Interviewer: The target is the Cu(I)-responsive transcriptional regulator.

Target sequence: MNIGQAAKRSGISAKMIRYYEDIGLLPAAKRSDAGYRVYTDADIKTLSFIQHARELGFSSEQMKELLGLWLNSSRQSSEVKQLAEKHIQFLQQKIADMQHMLVILQQSVEQCAGNEQSDCQILKQIEQGVVPEQH

Starting nanobody, numbered sequentially: QVQLQESGGGSVQAGGSLRLSCVASGSTLNRINTDWYRQAPGKQRELVAGIWISGSTEYGDFVKGRFTISRDNAKNTVYLQMDSLKPEDTAVYYCAAYTVDEYFNLFEYWGHGTQVTVSS

Predicted starting complex, target first:
């Protein structure tokens, strides 16, 4: 199939498919007799795996490791588990950081009168840039 | 962030040649994909040529070997050599680049375009 068909079937834009090929996440496409790049069903499986891993928030560095394990029939499941556990810890930290930011904003909103006056705790908090400590 | 400036456009008679240049600032061209697009009045913008981070090249079907894309990393410049020009090649030519971050988010950057006019 051509790159447009591969993009439609994978849900990944043609520009991103070219990028994945260029950085080696996807093998270089073979050319047809007419000179067009040809993508296989195996390429679509690889693109789908990349897309699903990206949706889980894996970085490009982590993606190379994850693909290496996925394509290695001699992989140990403990290796995949360790990679996933590290990523879970990273995601848990991000959630905690976002919850902390949420608490700061909620406190500032509760302290803001929400009236026609110019005085506003929300703007003061942003101006000062102070982040309350946890506890 | 990435800024692109095209140059080298102008008027030429059919069968003539032009060389377009795209100078990048804010990033190095050997770490981003760079494309040339063109748009004629009343037509959709179409890919003319692309050069990948690896240096691999791609061309639109209408090019038929007449155009060559190249990159000079020392000058941070991508070129489009246009030979055997036809009146149908008359269009505004745009340089485009795109970066991909560590989470695979794509960011596109476009130049302002340079006019190419090919008279019969």
């Amino acid at each position: 199939m051509n790159i447009g068909q591969a993009a439609k079937r994978s849900g990944i834009s043609a520009k991103m498919i070219r990028y994945y090929e260029d950085i080696g996440l996807l093998p270089a496409a073979k050319r047809s007799d007419a000179g067009y790049r040809v993508y296989t069903d195996a390429d679509i499986k690889t693109l789908s795996f990349i897309q699903h891993a990206r949706e889980l928030g894996f970085s490009s560095e982590q993606m190379k490791e994850l693909l290496g394990l996925w394509l290695n029939s001699s992989r140990q499941s403990s290796e995949v588990k360790q990679l996933a556990e590290k990523h879970i810890q990273f995601l848990q930290q991000k959630i905690a950081d976002m919850q902390h930011m949420l608490v700061i904003l909620q406190q500032s909103v509760e302290q803001c009168a929400g009236n026609e006056q110019s005085d506003c705790q929300i703007l003061k908090q942003i101006e000062q840039g102070v982040v309350p400590e946890q506890h | 962030q990435v800024q692109l400036q095209e140059s080298g456009g102008g008027s030429v008679q059919a069968g003539g040649s032009l060389r377009l240049s795209c100078v990048a600032s804010g990033s190095t061209l050997n770490r981003i994909n760079t494309d040339w697009y063109r748009q004629a009045p009343g037509k959709q913008r179409e890919l003319v040529a692309g050069i990948w981070i690896s240096g691999s090249t791609e061309y639109g079907d209408f090019v038929k070997g007449r155009f060559t894309i190249s990159r000079d990393n020392a000058k941070n410049t991508v070129y489009l050599q246009m030979d055997s020009l036809k009146p149908e090649d008359t269009a505004v030519y745009y340089c485009a680049a795109y970066t991909v971050d560590e989470y695979f988010n794509l960011f596109e950057y476009w130049g302002h375009g340079t006019q190419v006019t090919v008279s019969s």

Designer: All structures and outcomes here are model predictions, so experiments might show something different.

Interviewer: The first round makes L106D in the nanobody's CDR3. What happens?

Designer: It is predicted to bind better, and becomes the best design so far. L106 lay against the target's K15 and M16, while the aspartate touches only M16. Nearby, K15 trades its salt bridge with the binder's E108 for one with D35, and the binder's W52 gains contact with K15 and Y19. An acid may suit this positively charged neighbourhood, though it forms no salt bridge itself at this stage.

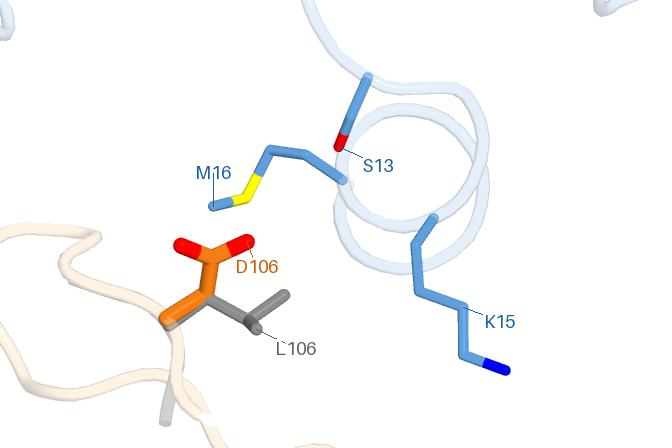
L106D beside target residues S13, K15 and M16, with the old side chain gray, the new one orange and the target blue. Dashes in these pictures mark polar contacts in a single prediction; a bond that most other predictions lack is treated as absent in the text.

Interviewer: What about D35A, in CDR1?

Designer: That is predicted to be neutral, so D35 stays. Alanine gives up the salt bridge to the target's K15, but the binder's E108 pairs with that lysine again, which may make up for the loss.

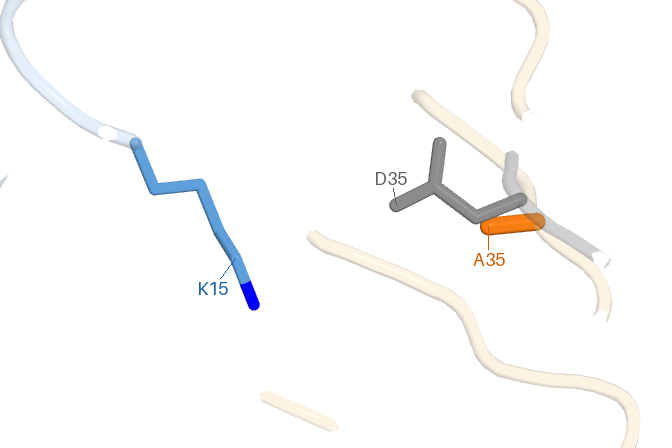
D35A with the target's K15.

Interviewer: How does W52D fare in CDR2?

Designer: It is predicted to bind far worse. The tryptophan covered the target's K15, R18, Y19 and D22, and with aspartate there is no reliable model of the complex. Presumably a small acid cannot replace that broad ring, and it may also repel D22.

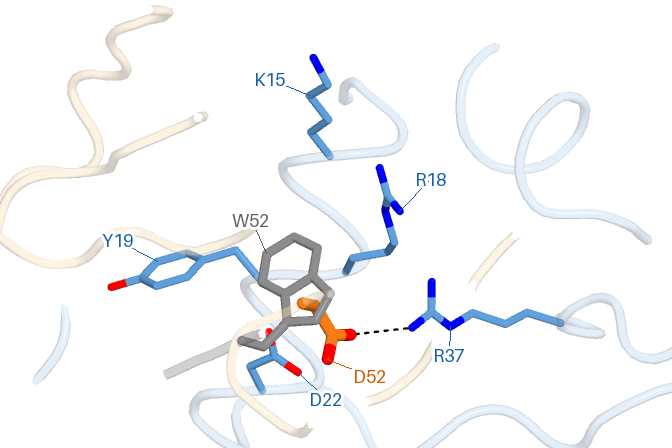
W52D with the target's K15, R18, Y19, D22 and R37.

Interviewer: And N33W, in CDR1?

Designer: The mutation is expected to hurt. N33 only grazed the target's Y19 and D22. Tryptophan rests against K15 and Y19, but the binder's W52 loses its own contact with Y19. The new ring seems to compete with its neighbour for the same surface.

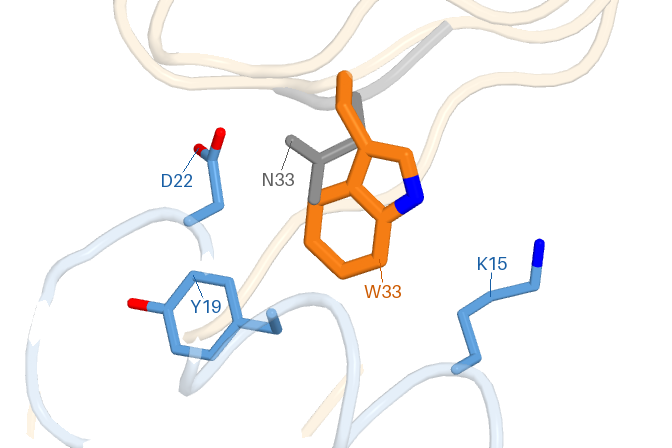
N33W with the target's K15, Y19 and D22.

Interviewer: What does W52F do?

Designer: It is predicted to be beneficial, and is carried forward with L106D. Phenylalanine keeps the target's R18, Y19 and D22 and releases K15. The binder's D35 switches its salt bridge from K15 to R18, and framework residue L47 settles against R18 too. At D22, backbone hydrogen bonds from the binder's I53 and S54 give way to a bond from S56. The smaller ring may let these neighbours fit more closely around R18.

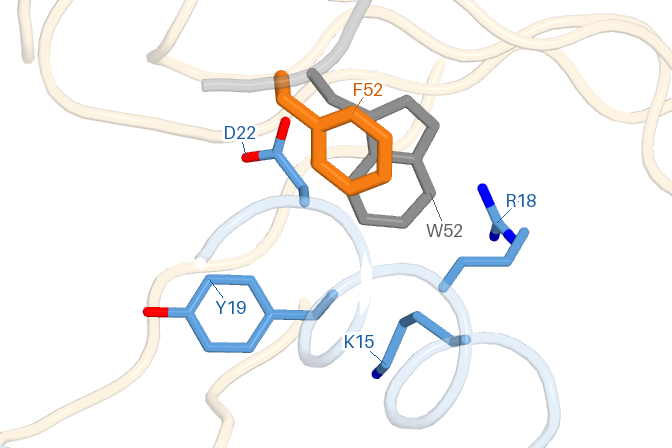
W52F with the target's K15, R18, Y19 and D22.

Interviewer: What comes of N33Q?

Designer: Predicted binding is much worse. Asparagine brushed the target's Y19, whereas glutamine brushes K15 and R18. The binder's F52 loses Y19, L47 loses R18, and CDR2 reverts to its earlier hydrogen bonds with D22. As with tryptophan, a larger residue at 33 appears to disturb the ring at 52.

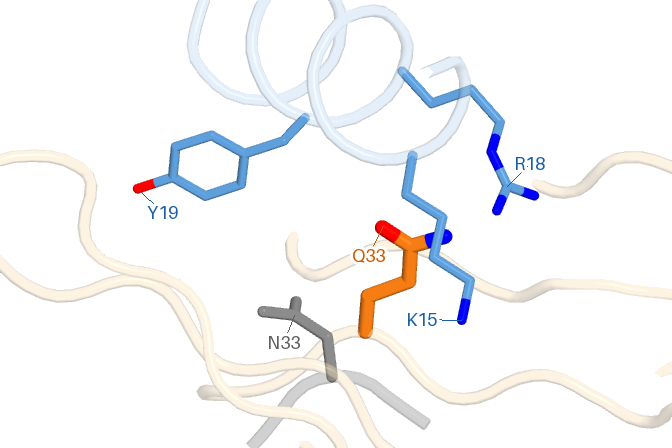
N33Q with the target's K15, R18 and Y19.

Interviewer: Next is Y98F+V100Y, both in CDR3.

Designer: The pair is predicted to be strongly deleterious. Y98 sat against the target's K15 and Y19, and V100 against M16 and Y19, but the variant cannot be placed on the target with confidence. The missing hydroxyl at 98 or the added bulk at 100 could be responsible, and this round cannot separate them.

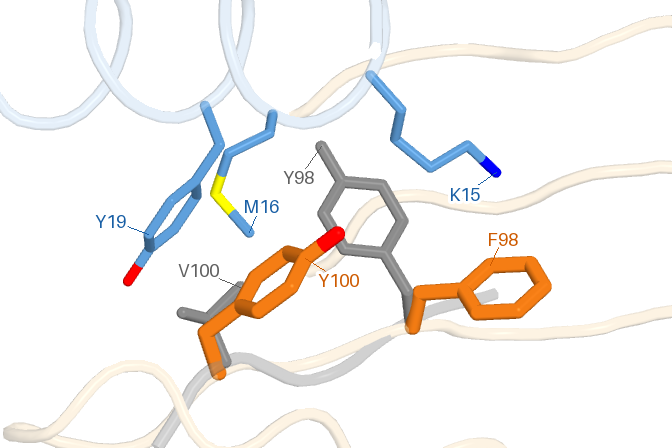
Y98F+V100Y with the target's K15, M16 and Y19.

Interviewer: And S54K, in CDR2?

Designer: It is expected to make little difference, and serine is retained. S54 hydrogen-bonded to the target's D22, while lysine finds no lasting partner despite its complementary charge. That bond looks dispensable, perhaps because the binder's S56 also engages D22.

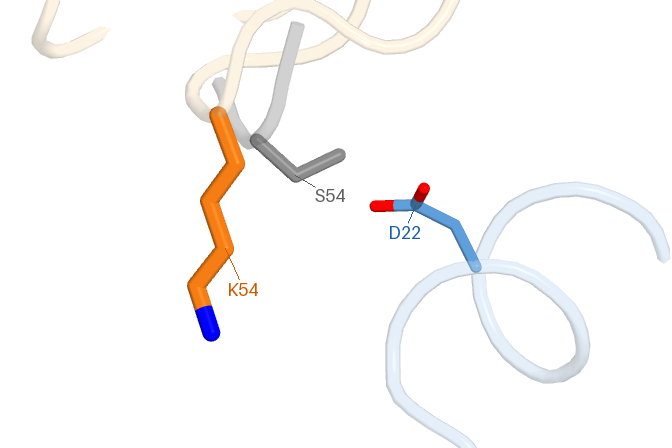
S54K with the target's D22.

Interviewer: How about L29I+F104L, in CDR1 and CDR3?

Designer: Together they are predicted to bind better, and both join the best design so far. Neither residue at 29 makes steady contact with the target. At 104, leucine gives up the target's Y19 and I23 but stays against Y20, L25, R54, S60 and M63, keeping the backbone hydrogen bond to R54. The binder's N33 now packs against Y19. Leucine may fit this largely hydrophobic pocket more comfortably, but neither mutation appears alone, so the credit belongs to the pair.

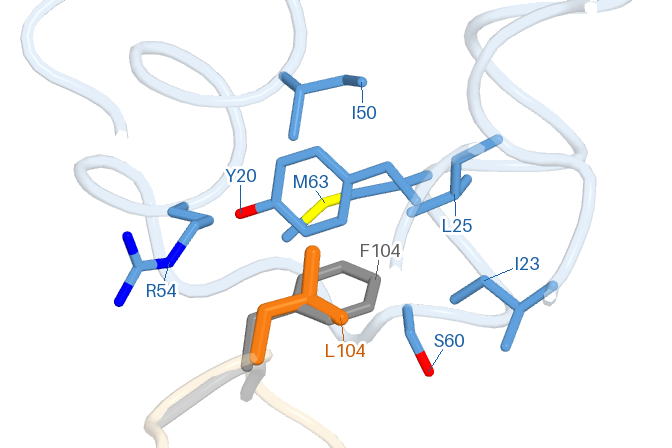
F104L with the target's Y20, I23, L25, I50, R54, S60 and M63.

Interviewer: F52W restores the original residue. What is the result?

Designer: It is predicted to bind far worse than the best design so far. Phenylalanine touched the target's R18, Y19 and D22, while tryptophan reaches only K15 and R18. The binder's D35 swings back from R18 to K15, L47 leaves R18, and N33 leaves Y19. This supports the idea that the bigger ring disrupts the arrangement around R18 and Y19.

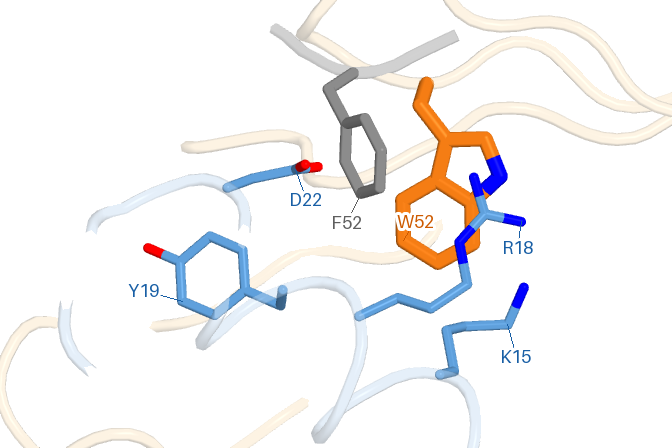
F52W with the target's K15, R18, Y19 and D22.

Interviewer: What about its neighbour, with I53A?

Designer: A neutral effect is predicted, and isoleucine stays. By now position 53 has no steady contact with the target as either residue, so trimming it probably removes nothing the interface uses.

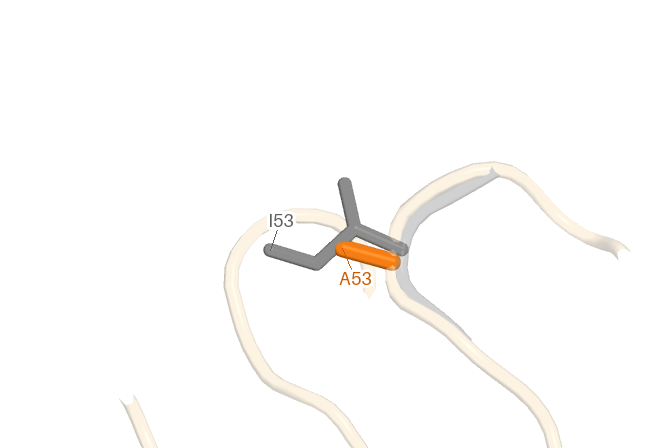
I53A, with no target residue close enough to be drawn.

Interviewer: How does Y98M+V100I turn out?

Designer: It is expected to hurt a great deal. Methionine at 98 keeps the target's K15 but exchanges Y19 for M16, while isoleucine at 100 touches M16 and Y19 just as valine did. The binder's D106 also loses a salt bridge to K15 that it has formed in the best design so far. Removing the aromatic ring beside Y19 is a plausible cause, though the extra bulk at 100 may contribute.

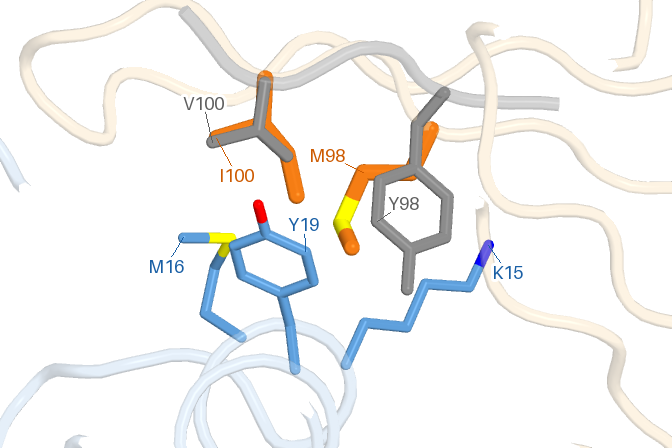
Y98M+V100I with the target's K15, M16 and Y19.

Interviewer: And F52H?

Designer: Histidine is predicted to be highly deleterious. It stays against the target's R18 and D22 and even adds a hydrogen bond to D22, but it loses Y19. The binder's N33 and Y98 lose Y19 as well, and E58 loses its salt bridge to R18. A nonpolar ring that supports the packing around Y19 seems worth more than the new hydrogen bond.

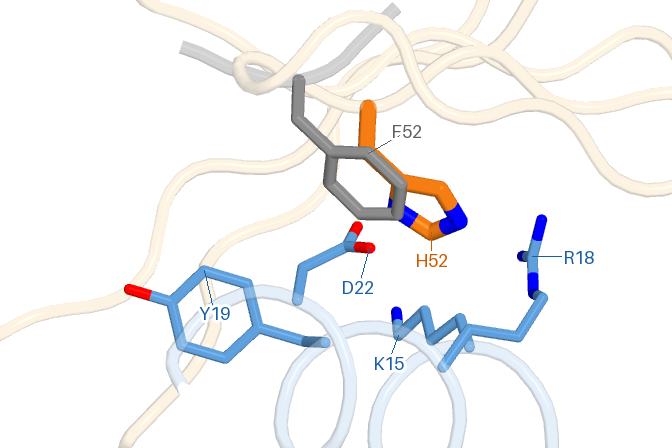
F52H with the target's K15, R18, Y19 and D22.

Interviewer: What happens with L104E?

Designer: This variant is predicted to bind much worse. Glutamate keeps most of leucine's contacts and hydrogen-bonds to the target's S60, but loses L25. The binder's Y103 picks up the target's F90 while losing its backbone bond to R54, and N33 comes off Y19. Placing a charge among Y20 and M63 is probably costly, and no salt bridge with R54 forms to repay it.

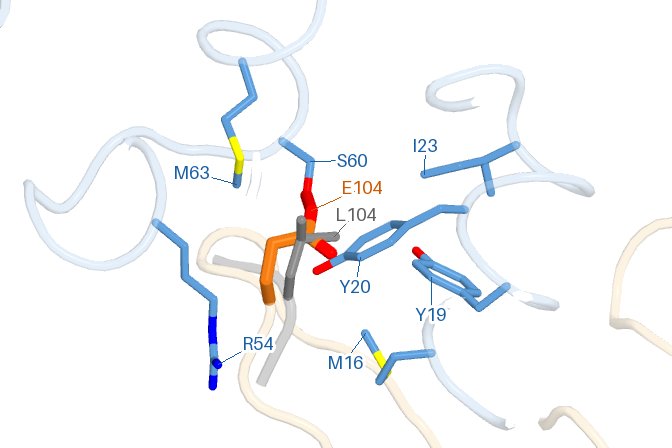
L104E with the target's M16, Y19, Y20, I23, R54, S60 and M63.

Interviewer: What about Y98K?

Designer: A large loss in binding is predicted. Tyrosine lay against the target's K15 and Y19, and lysine yields no dependable bound structure. It removes the ring and brings a positive charge near K15, and either could be harmful. This time V100 is unchanged, so position 98 matters in its own right.

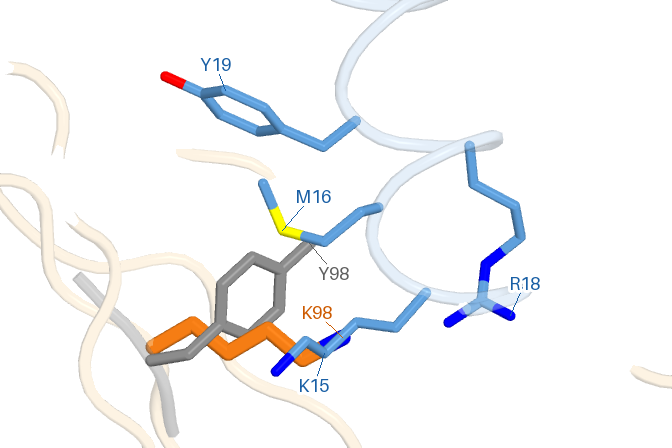
Y98K laid onto the earlier design's pose, with the target's K15, M16, R18 and Y19.

Interviewer: And E58R, in CDR2?

Designer: It is expected to hurt badly. E58 rested against the target's R18 and formed salt bridges with R18 and R37. With arginine, no convincing binding arrangement emerges, most likely because attraction to those arginines turns into repulsion.

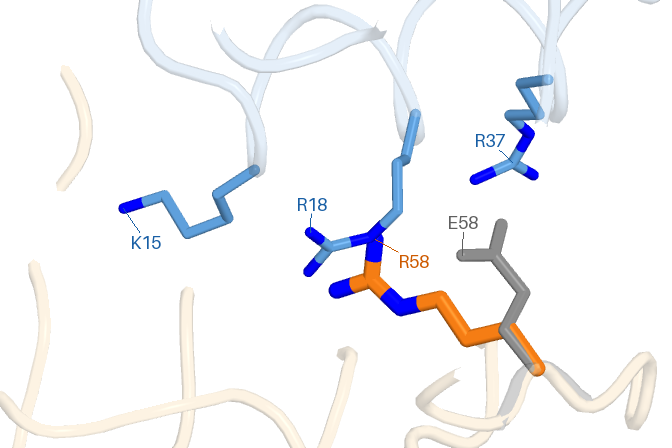
E58R laid onto the earlier design's pose, with the target's K15, R18 and R37.

Interviewer: What does L104I do?

Designer: It is predicted to bind far worse. Leucine nestled among the target's Y20, L25, R54, S60 and M63, while the isoleucine variant has no trustworthy placement, so there are no new contacts to explain the result. Isoleucine branches closer to the backbone, which might spoil the fit or the backbone hydrogen bond to R54.

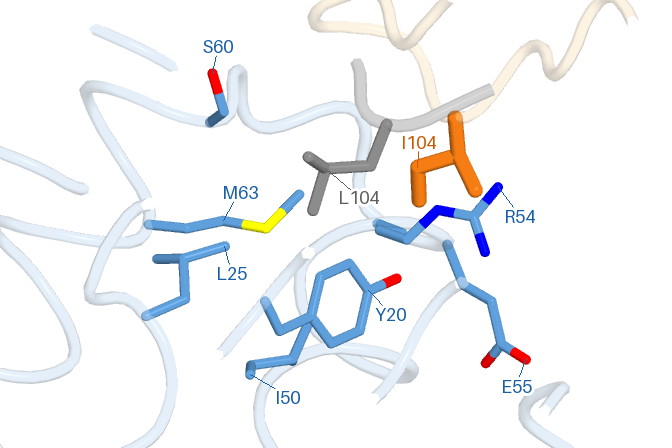
L104I laid onto the earlier design's pose, with the target's Y20, L25, I50, R54, E55, S60 and M63.

Interviewer: Which design is best overall?

Designer: The one carrying L29I+W52F+F104L+L106D. It is predicted to bind far better than the starting nanobody, with moderate confidence in the modelled interface.

Its sequence is: QVQLQESGGGSVQAGGSLRLSCVASGSTINRINTDWYRQAPGKQRELVAGIFISGSTEYGDFVKGRFTISRDNAKNTVYLQMDSLKPEDTAVYYCAAYTVDEYLNDFEYWGHGTQVTVSS

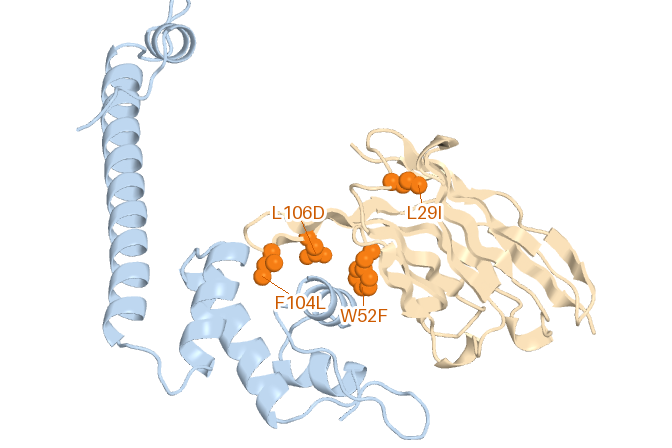
The final complex, with the target pale blue, the binder pale orange and the side chains that differ from the start as orange spheres.

Interviewer: So what does this target want from a binder?

Designer: The predictions favor nonpolar packing around the target's Y19, flanked by acids. On the binder, that means phenylalanine at 52 rather than tryptophan, histidine or aspartate, and a small asparagine at 33 rather than glutamine or tryptophan. Y98 and V100 complete that patch and are best left together, although 100 never changes alone.

Among the acids, the binder's E58 pairs with the target's R18 and R37, D35 with R18, and D106 and E108 with K15. The predictions disfavor positive charge at 58 or 98, while D35 could be spared in an earlier design.

The target's pocket of Y20, L25 and M63 favors leucine at binder position 104. Phenylalanine also fits, but glutamate and isoleucine are to be avoided. Around it, the backbones of the binder's E102, Y103 and L104 hydrogen-bond to the target's S60 or R54. Positions 53 and 54 tolerate the mutations tried. Above all, the predictions favor preserving the fit around Y19 and in that pocket over adding a contact that displaces its neighbours.